A protein surface made of β-strands poses a double problem for a binder: its greasy side chains offer contact to anything of the right shape, while its exposed backbone and charged groups need precisely placed polar partners. The site here, on a YhcH/YjgK/YiaL family protein from Bacteroidota, was such a surface, and the binder was a 124-residue nanobody. Every structure and outcome below was a computed prediction, not a laboratory measurement.

Target sequence: MVTQNPTKNYDSTEWESHKKYIDLQYVISGEEKIAVHPITKLKITKPYDASKDIVNYSGEGNIYTNVPETFFLFFPSDGHRPNITTGGNKADKKIIIKIRYAN

Starting nanobody: QVQLQESGGGLVQAGGSLRLSCAASGRTSSINAMGWFRQAPGKEREFVATVILIVGLTVYADFVKGRFTLSRDNAKNMVYLQMNSLKPEDTAVYYCGAWPGDLIDYGPDGVDYWGQGTQVTVSS

Backbone model:
């Protein structure tokens, strides 16, 4: 799925993980920051929603910049907090692919 | 809207190699992944391998154990399955499959487009 979304200030984003799928996020144009941390080191704020395959969390983690022609893979144990602005109200264009996790 | 054509099947001795090809045509820009399934007589169609086309990430079924290598040529809308160290239990019809959506599931119901299949027969 190709999306074009405004990036947000850190405090307006959320930590998430998925249980059924590996989350692949590839930036086509623009850029965003993404925070990453093992879910065992994060605190659940919203329990698993099976209809959306999502858990939400609070906590802190390492912040990386996702730039064009690069991608991140998030396994179910990887908490991630995407869509963080690199500055201002800039948008990025990315593709998100969910790949079935067989565990 | 997407057509898939397999080639490269045939008869080979155990321990031998074959290279399968799959060409995609039609609305190929909508395809996110391409890969292979196989179906032996009396068995259900099972996942073999897939590649996420934009990044080249490959996923293999556990039984592959490094014997098969999936590669892609995005310019030609082709994927290739190099099958080495073939065993008689690899005998099956091999089907190319394509995933146009953002959800890549390994069950046959998760594939939206199929080729007609190519027979691979491995003699002992």
């Amino acid at each position: 799925m190709v999306t074009q979304n405004p990036t947000k200030n850190y405090d307006s984003t959320e930590w998430e993980s998925h249980k059924k799928y590996i989350d692949l996020q590839y930036v086509i144009s623009g850029e965003e920051k993404i925070a990453v941390h093992p879910i065992t080191k994060l605190k659940i704020t919203k329990p698993y929603d099976a209809s959306k395959d999502i858990v939400n969390y609070s906590g802190e983690g390492n912040i990386y910049t996702n730039v064009p022609e690069t991608f991140f893979l998030f396994f179910p144990s990887d908490g991630h907090r995407p869509n963080i602005t690199t500055g201002g109200n800039k948008a990025d264009k990315k593709i998100i692919i969910k790949i079935r996790y067989a565990n | 809207q997407v057509q898939l054509q397999e080639s490269g099947g045939g008869l080979v001795q155990a321990g031998g190699s074959l290279r399968l090809s799959c060409a995609a045509s039609g609305r190929t820009s909508s395809i996110n992944a391409m890969g292979w399934f196989r179906q032996a007589p009396g068995k259900e169609r099972e996942f073999v391998a897939t590649v996420i086309l934009i990044v080249g990430l490959t996923v293999y079924a556990d039984f592959v154990k490094g014997r098969f290598t999936l590669s892609r040529d995005n310019a030609k809308n082709m994927v290739y399955l190099q099958m080495n160290s073939l065993k008689p239990e690899d005998t099956a019809v091999y089907y190319c499959g394509a995933w146009p959506g953002d959800l890549i599931d390994y069950g046959p119901d998760g594939v939206d487009y199929w080729g007609q299949g190519t027979q691979v027969t491995v003699s002992s």

Residues are numbered sequentially along each chain, not by an antibody scheme. In the starting design, the first baseline, binder residues 102 to 106 of CDR3 ran along the target strand bearing Lys98, Ile99 and Arg100. CDR2 covered neighbouring hydrophobic side chains, and Asn32 of CDR1 touched target Ile97. Each candidate was made from the baseline, the best design so far, and compared with it.

The first candidate, with phenylalanine in place of Ile52, serine in place of Asp102 and isoleucine in place of Asp105, ranked far worse. No reliable pose emerged. Isoleucine could not reproduce Asp105's salt bridge to target Arg100 or its hydrogen bond to target Tyr21, a plausible cost, though the three substitutions could not be separated.

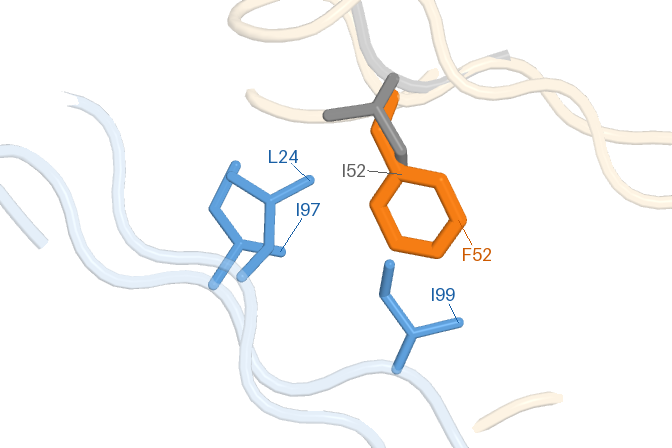
Phenylalanine in place of Ile52, overlaid on the baseline pose near target Leu24, Ile97 and Ile99, with the old side chain gray, the new one orange and target residues blue. Each close-up shows one of several predicted models, with close polar atoms joined by dashes; some don't hold up in repeat predictions, and the text doesn't count them.

Isoleucine in place of Leu103, leucine in place of Ile104 and arginine in place of Asp105 came out far behind in the prediction, with no dependable placement. The first two only moved a branch point, but the third put a positive charge where the binder had paired with target Arg100, so repulsion may have contributed.

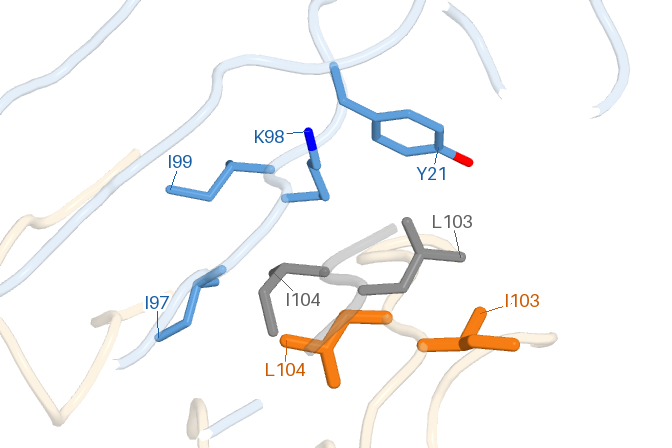
Leucine in place of Ile104 and isoleucine in place of Leu103, overlaid on the baseline pose by target Tyr21, Lys98 and Ile99.

Glutamine in place of Ile54, tyrosine in place of Leu57 and aspartate in place of Tyr106 scored far below the baseline. The original residues had rested on target Tyr26, Leu73 and Ile99, respectively. More polar groups may have suited these greasy partners poorly, but the pose was too uncertain to tell.

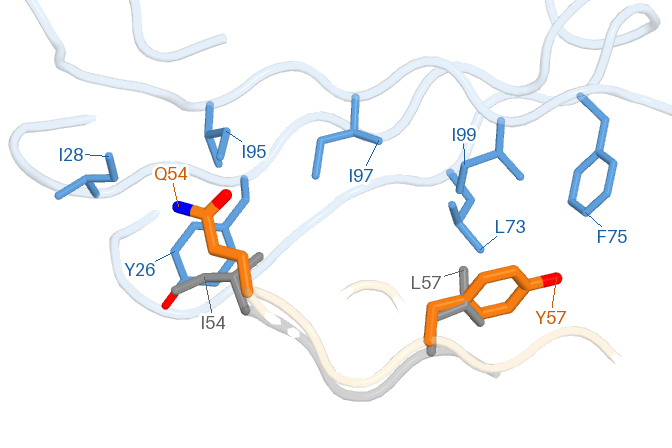
Tyrosine in place of Leu57 and glutamine in place of Ile54, overlaid on the baseline pose near target Tyr26 and Leu73.

With glutamate in place of Leu103, aspartate in place of Ile104 and histidine in place of Tyr106, the modelled interaction got much weaker. The nanobody adopted another pose, in which Glu103 touched target Met1 and the other two made no lasting contact. Ile104 had lain against target Ile97 and Ile99, where shedding water from a carboxylate would probably be costly.

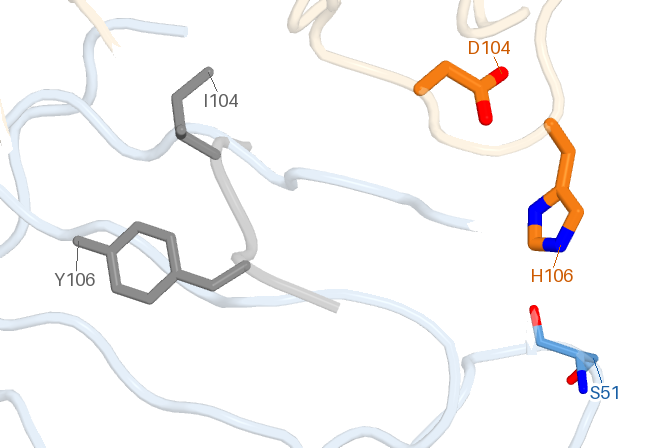
Histidine in place of Tyr106 and aspartate in place of Ile104 near target Ser51, with the old binder overlaid on the new pose.

Tyrosine in place of Val55, on its own, ranked far worse. Valine had nestled against target Tyr26 and Phe71, whereas the variant could not be placed with confidence. An aromatic neighbourhood need not welcome another ring, and this spot probably lacked room for one.

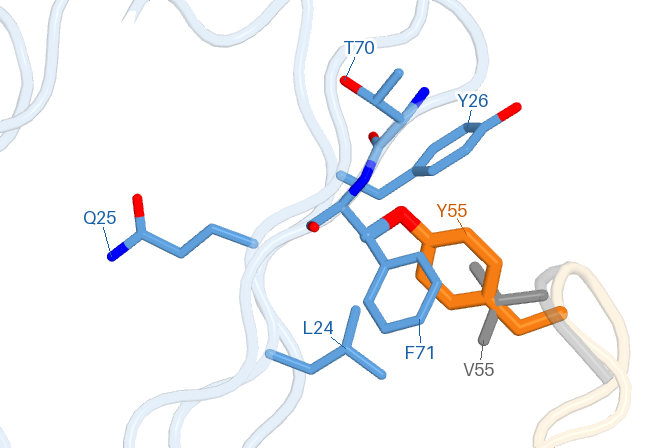
Tyrosine in place of Val55, with target Leu24, Tyr26 and Phe71.

Threonine in place of Ile52, valine in place of Leu103 and glutamate in place of Ile104 were together predicted to weaken binding greatly. The pose was unresolved. Two hydrophobic partners of target Ile99 had become polar or charged, and the side chain lying on target Tyr21 and Lys98 had shortened; any of these could have mattered.

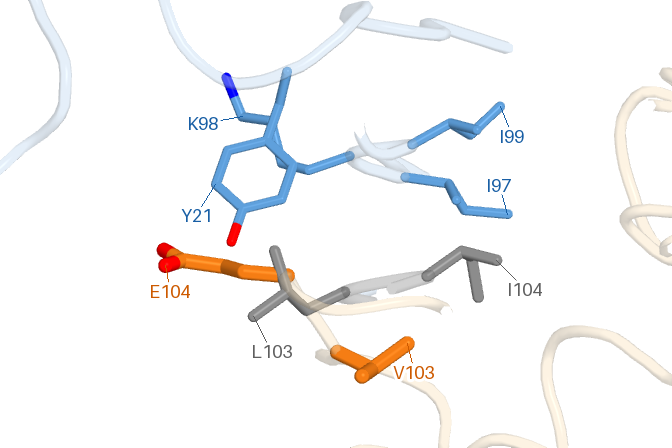
Glutamate in place of Ile104 and valine in place of Leu103, overlaid on the baseline pose by target Tyr21 and Ile97 to Ile99.

A candidate with methionine in place of Val55, leucine in place of Asp102 and tyrosine in place of Ile104 came out far behind, without a settled pose. Adding bulk beside target Phe71 and Ile99 may have crowded the interface, including the backbone hydrogen bonds made by binder residues 102 and 104.

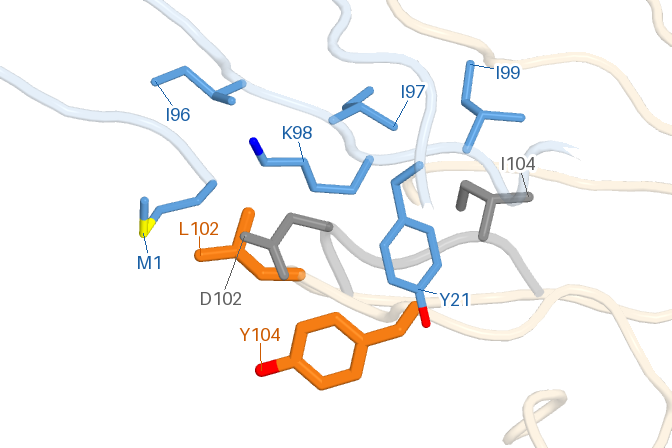
Tyrosine in place of Ile104 and leucine in place of Asp102, overlaid on the baseline pose near target Met1 and Ile97 to Ile99.

Leucine in place of Val55, phenylalanine in place of Leu103 and proline in place of Tyr106 scored far below the baseline. No trustworthy complex was predicted. Proline restricts the backbone and lacks an amide hydrogen, which could have disturbed the loop beside target Arg100, and position 55 had again grown.

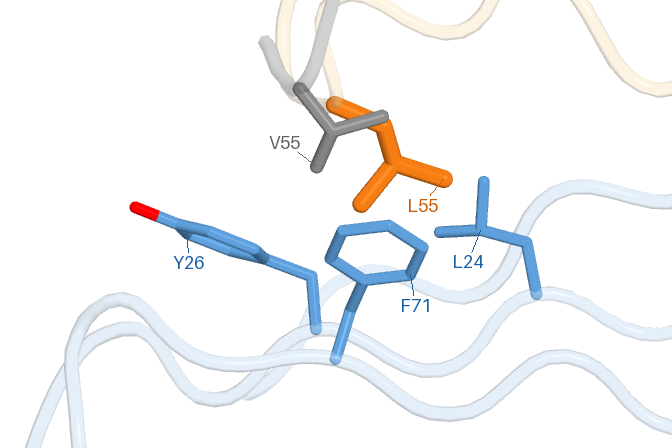
Leucine in place of Val55, overlaid on the baseline pose with target Leu24, Tyr26 and Phe71.

Phenylalanine in place of Ile54 ranked worse. The ring kept isoleucine's contact with target Tyr26 and also reached target Leu24, Ile95 and Ile97. These contacts did not explain the loss: touching more of a surface is not the same as fitting it better.

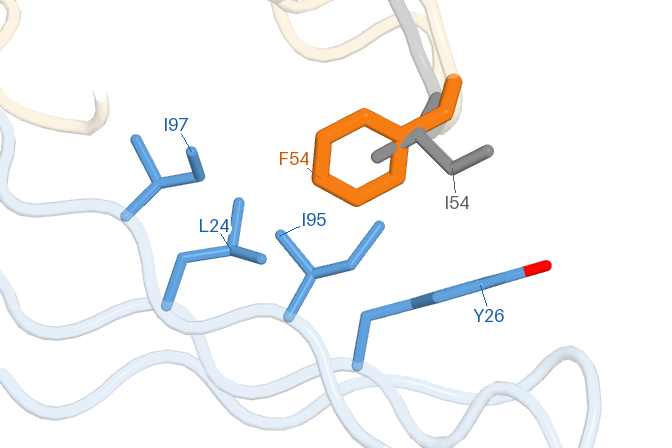
Phenylalanine in place of Ile54 among target Leu24, Tyr26, Ile95 and Ile97.

Tyrosine in place of Asn32, serine in place of Asp102 and phenylalanine in place of Tyr106 came out ahead in the prediction, and all three entered the baseline. Tyr32 covered target Ile95 as well as Ile97. Ser102 kept the backbone pairing with target Lys98, adding a hydrogen bond to the backbone of target Met1 and contact with Ile97. Phe106 still lay on target Arg100 but gave up tyrosine's hydrogen bond to that residue's backbone and its contact with Ile99. Binder Ile104 and Asp105 also lost packing against target Ile97 and Arg100, respectively. The gains near residues 32 and 102 may have outweighed these losses, but the credit belonged to the set.

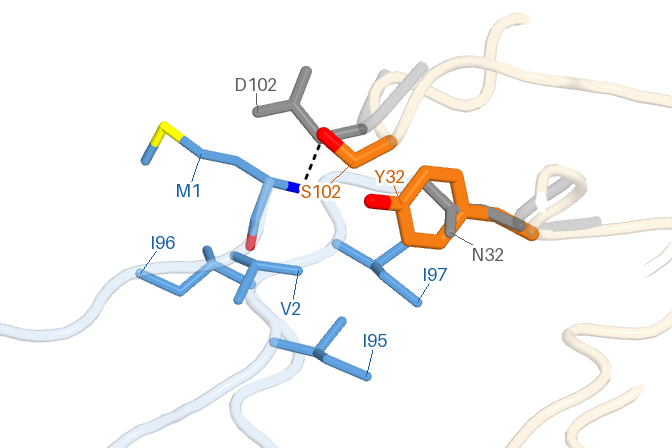
Serine in place of Asp102 and tyrosine in place of Asn32, with target Met1, Ile95 and Ile97.

Tyrosine in place of Leu103 was predicted to strengthen binding and was carried forward. Its partners remained target Tyr21 and Lys98, while contact with target Ile97 passed from binder Ser102 back to Ile104. A flat ring plausibly made a broader fit than leucine against the aromatic neighbour and the lysine's hydrocarbon stem.

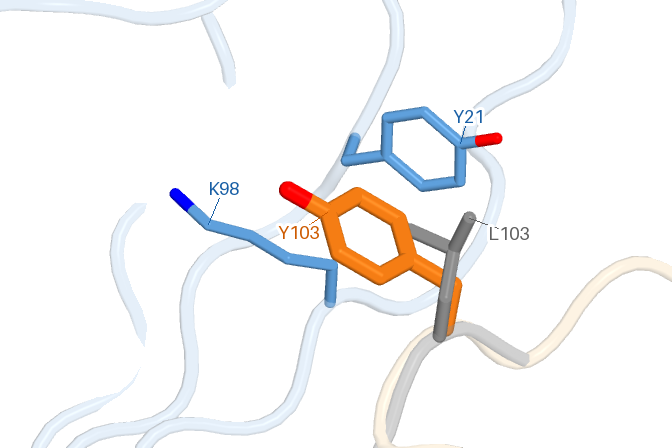
Tyrosine in place of Leu103 beside target Tyr21 and Lys98.

Tyrosine in place of Ile104 ranked far worse than this new baseline. The backbone hydrogen bonds to target Lys98 and Arg100 survived, but the side chain lost target Ile99, and binder Tyr32 came away from target Ile95 and Ile97. Other contacts shifted too, with binder Phe106 moving from target Arg100 to Ile99. The larger ring seemed to fit only by unsettling its neighbours.

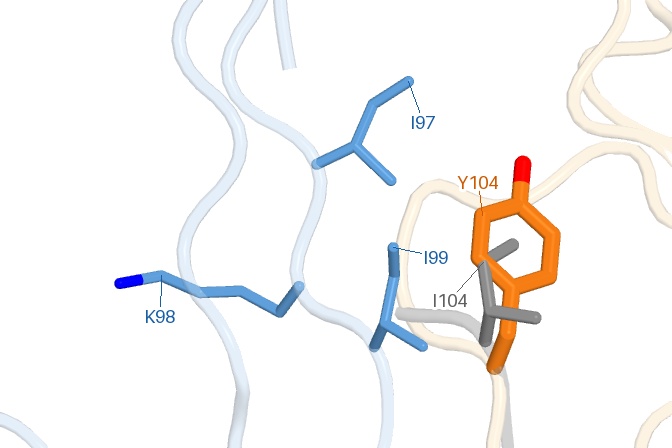
Tyrosine in place of Ile104, with target Ile97, Lys98 and Ile99.

The modelled interaction got much weaker with alanine in place of Ile52, leucine in place of Tyr103 and leucine in place of Phe106. Ala52 no longer reached target Ile99, Leu103 undid the earlier gain, and binder Asp105 lost its hold on target Tyr21. Leu106 found target Ile99, Tyr101 and the backbone of Arg100, evidently too little to compensate.

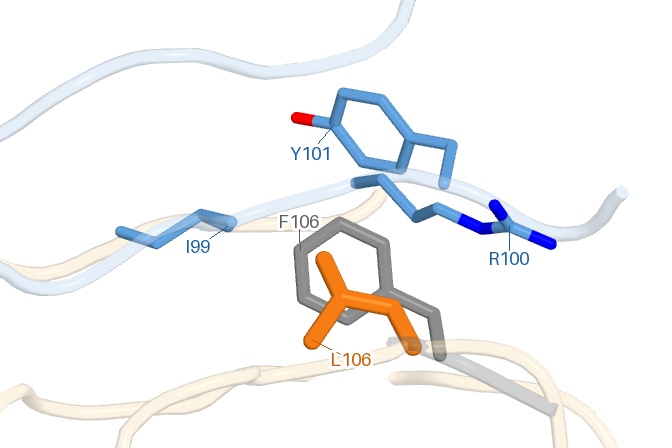
Leucine in place of Phe106, with target Ile99, Arg100 and Tyr101.

Aspartate in place of Phe106 scored below the baseline. The ring had lain on target Arg100, but the acid made no steady contact despite its complementary charge. Binder Asp105 also lost its salt bridge to that arginine, and Ile104 left target Ile97. The ring may have helped hold the arginine and the loop in position.

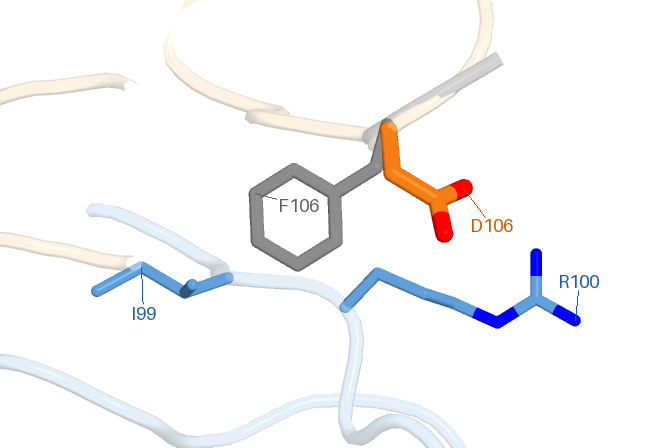
Aspartate in place of Phe106 near target Ile99 and Arg100.

Leucine in place of Tyr32 came out behind. In the baseline, tyrosine covered target Ile95 and Ile97 and also hydrogen-bonded to the backbone of target Met1. Leucine kept none of this, and binder Ile104 slipped off Ile97. Hydrophobicity alone was apparently insufficient without tyrosine's reach or its hydroxyl.

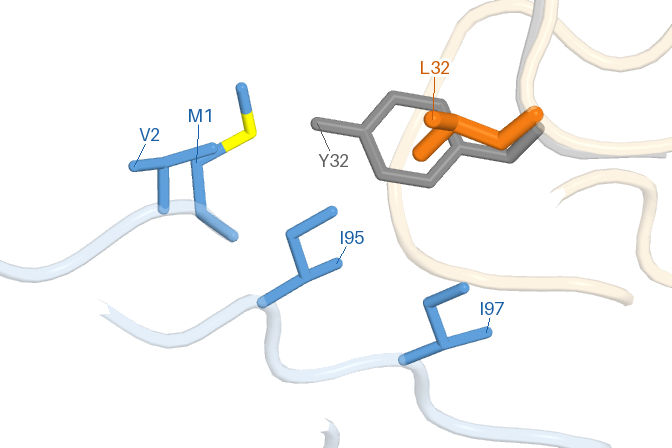
Leucine in place of Tyr32, with target Met1, Ile95 and Ile97.

Valine in place of Ile52 ranked about level with the baseline, so isoleucine stayed. Both touched target Ile99, suggesting that isoleucine's extra carbon added little here.

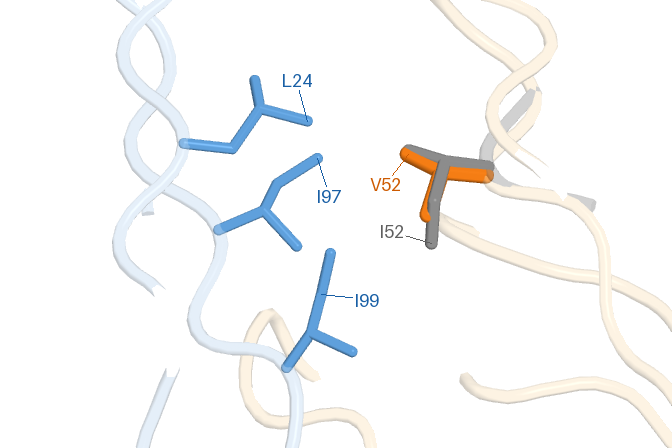
Valine in place of Ile52, with target Leu24, Ile97 and Ile99.

Glutamine in place of Asp105 was predicted to weaken binding sharply, leaving no credible pose. Aspartate had hydrogen-bonded to target Tyr21 and formed a salt bridge with target Arg100. Glutamine can make hydrogen bonds but is neutral and longer, so charge, reach or both probably mattered.

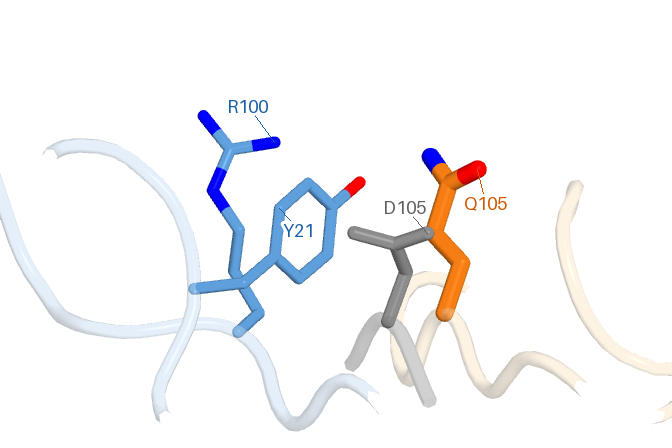
Glutamine in place of Asp105, overlaid on the baseline pose with target Tyr21 and Arg100.

Methionine in place of Ile52, phenylalanine in place of Leu57 and alanine in place of Asp105 scored far below the baseline, with the pose left uncertain. Losing the carboxylate might have been enough, so this said little about the new side chains near target Ile99 and Leu73.

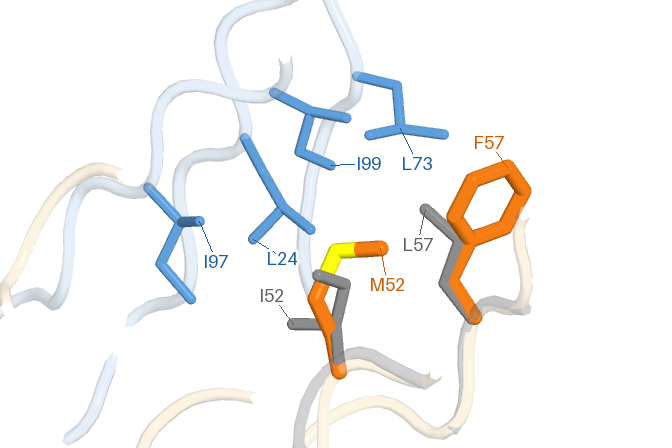
Methionine in place of Ile52 and phenylalanine in place of Leu57, overlaid on the baseline pose near target Leu73 and Ile99.

Threonine in place of Tyr32, tyrosine in place of Ile54 and tyrosine in place of Ile104 ranked far worse and gave no convincing pose. Tyr104 had already been costly alone; here it was joined by a ring beside target Tyr26 and the loss of the ring covering target Ile95 and Ile97.

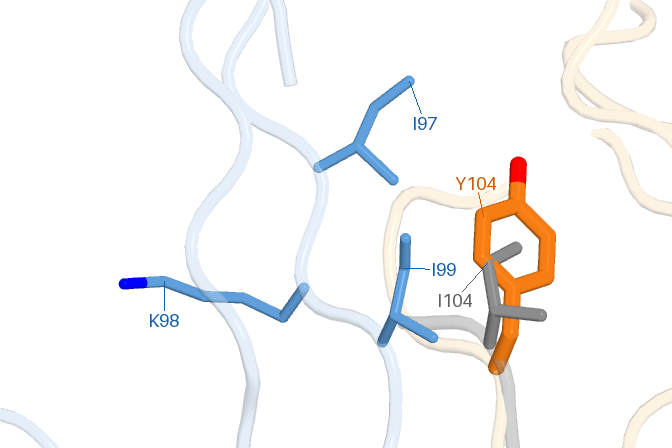
Tyrosine in place of Ile104, shown with target Ile97, Lys98 and Ile99.

The best design overall carried tyrosine in place of Asn32, serine in place of Asp102, tyrosine in place of Leu103 and phenylalanine in place of Tyr106. It ranked far better than the start, with a confidently predicted interface.

Final nanobody: QVQLQESGGGLVQAGGSLRLSCAASGRTSSIYAMGWFRQAPGKEREFVATVILIVGLTVYADFVKGRFTLSRDNAKNMVYLQMNSLKPEDTAVYYCGAWPGSYIDFGPDGVDYWGQGTQVTVSS

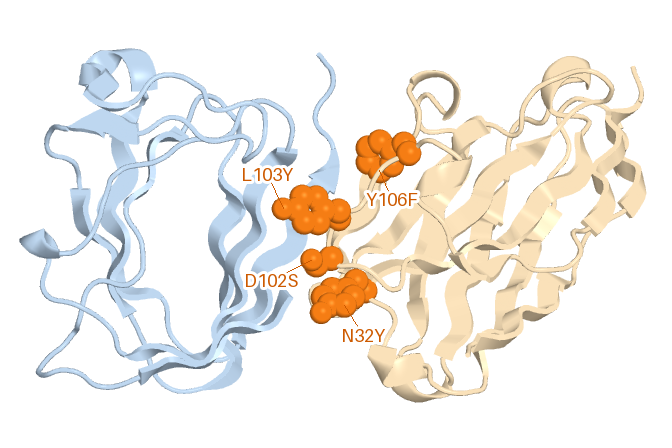
The whole final complex, with the target pale blue, the binder pale orange and side chains that differ from the start as orange spheres.

For this target, the predictions favored a CDR3 that paired its backbone with target Lys98 and Arg100 through binder residues 102 and 104. They favored isoleucine at 104 over target Ile97 and Ile99, and aspartate at 105 linking target Tyr21 and Arg100. Rings suited binder positions 32 and 103, both as tyrosine, and 106, where phenylalanine lay on the arginine. Serine at 102 fitted beside target Met1, though it was never tested alone. In CDR2, aliphatic side chains fared best: isoleucine or valine at 52, isoleucine at 54, valine at 55 and, on less direct evidence, leucine at 57. The substitutions to avoid, by these predictions, were rings at 54, 55 or 104, leucine at 32, an acid at 106 and loss of the carboxylate at 105.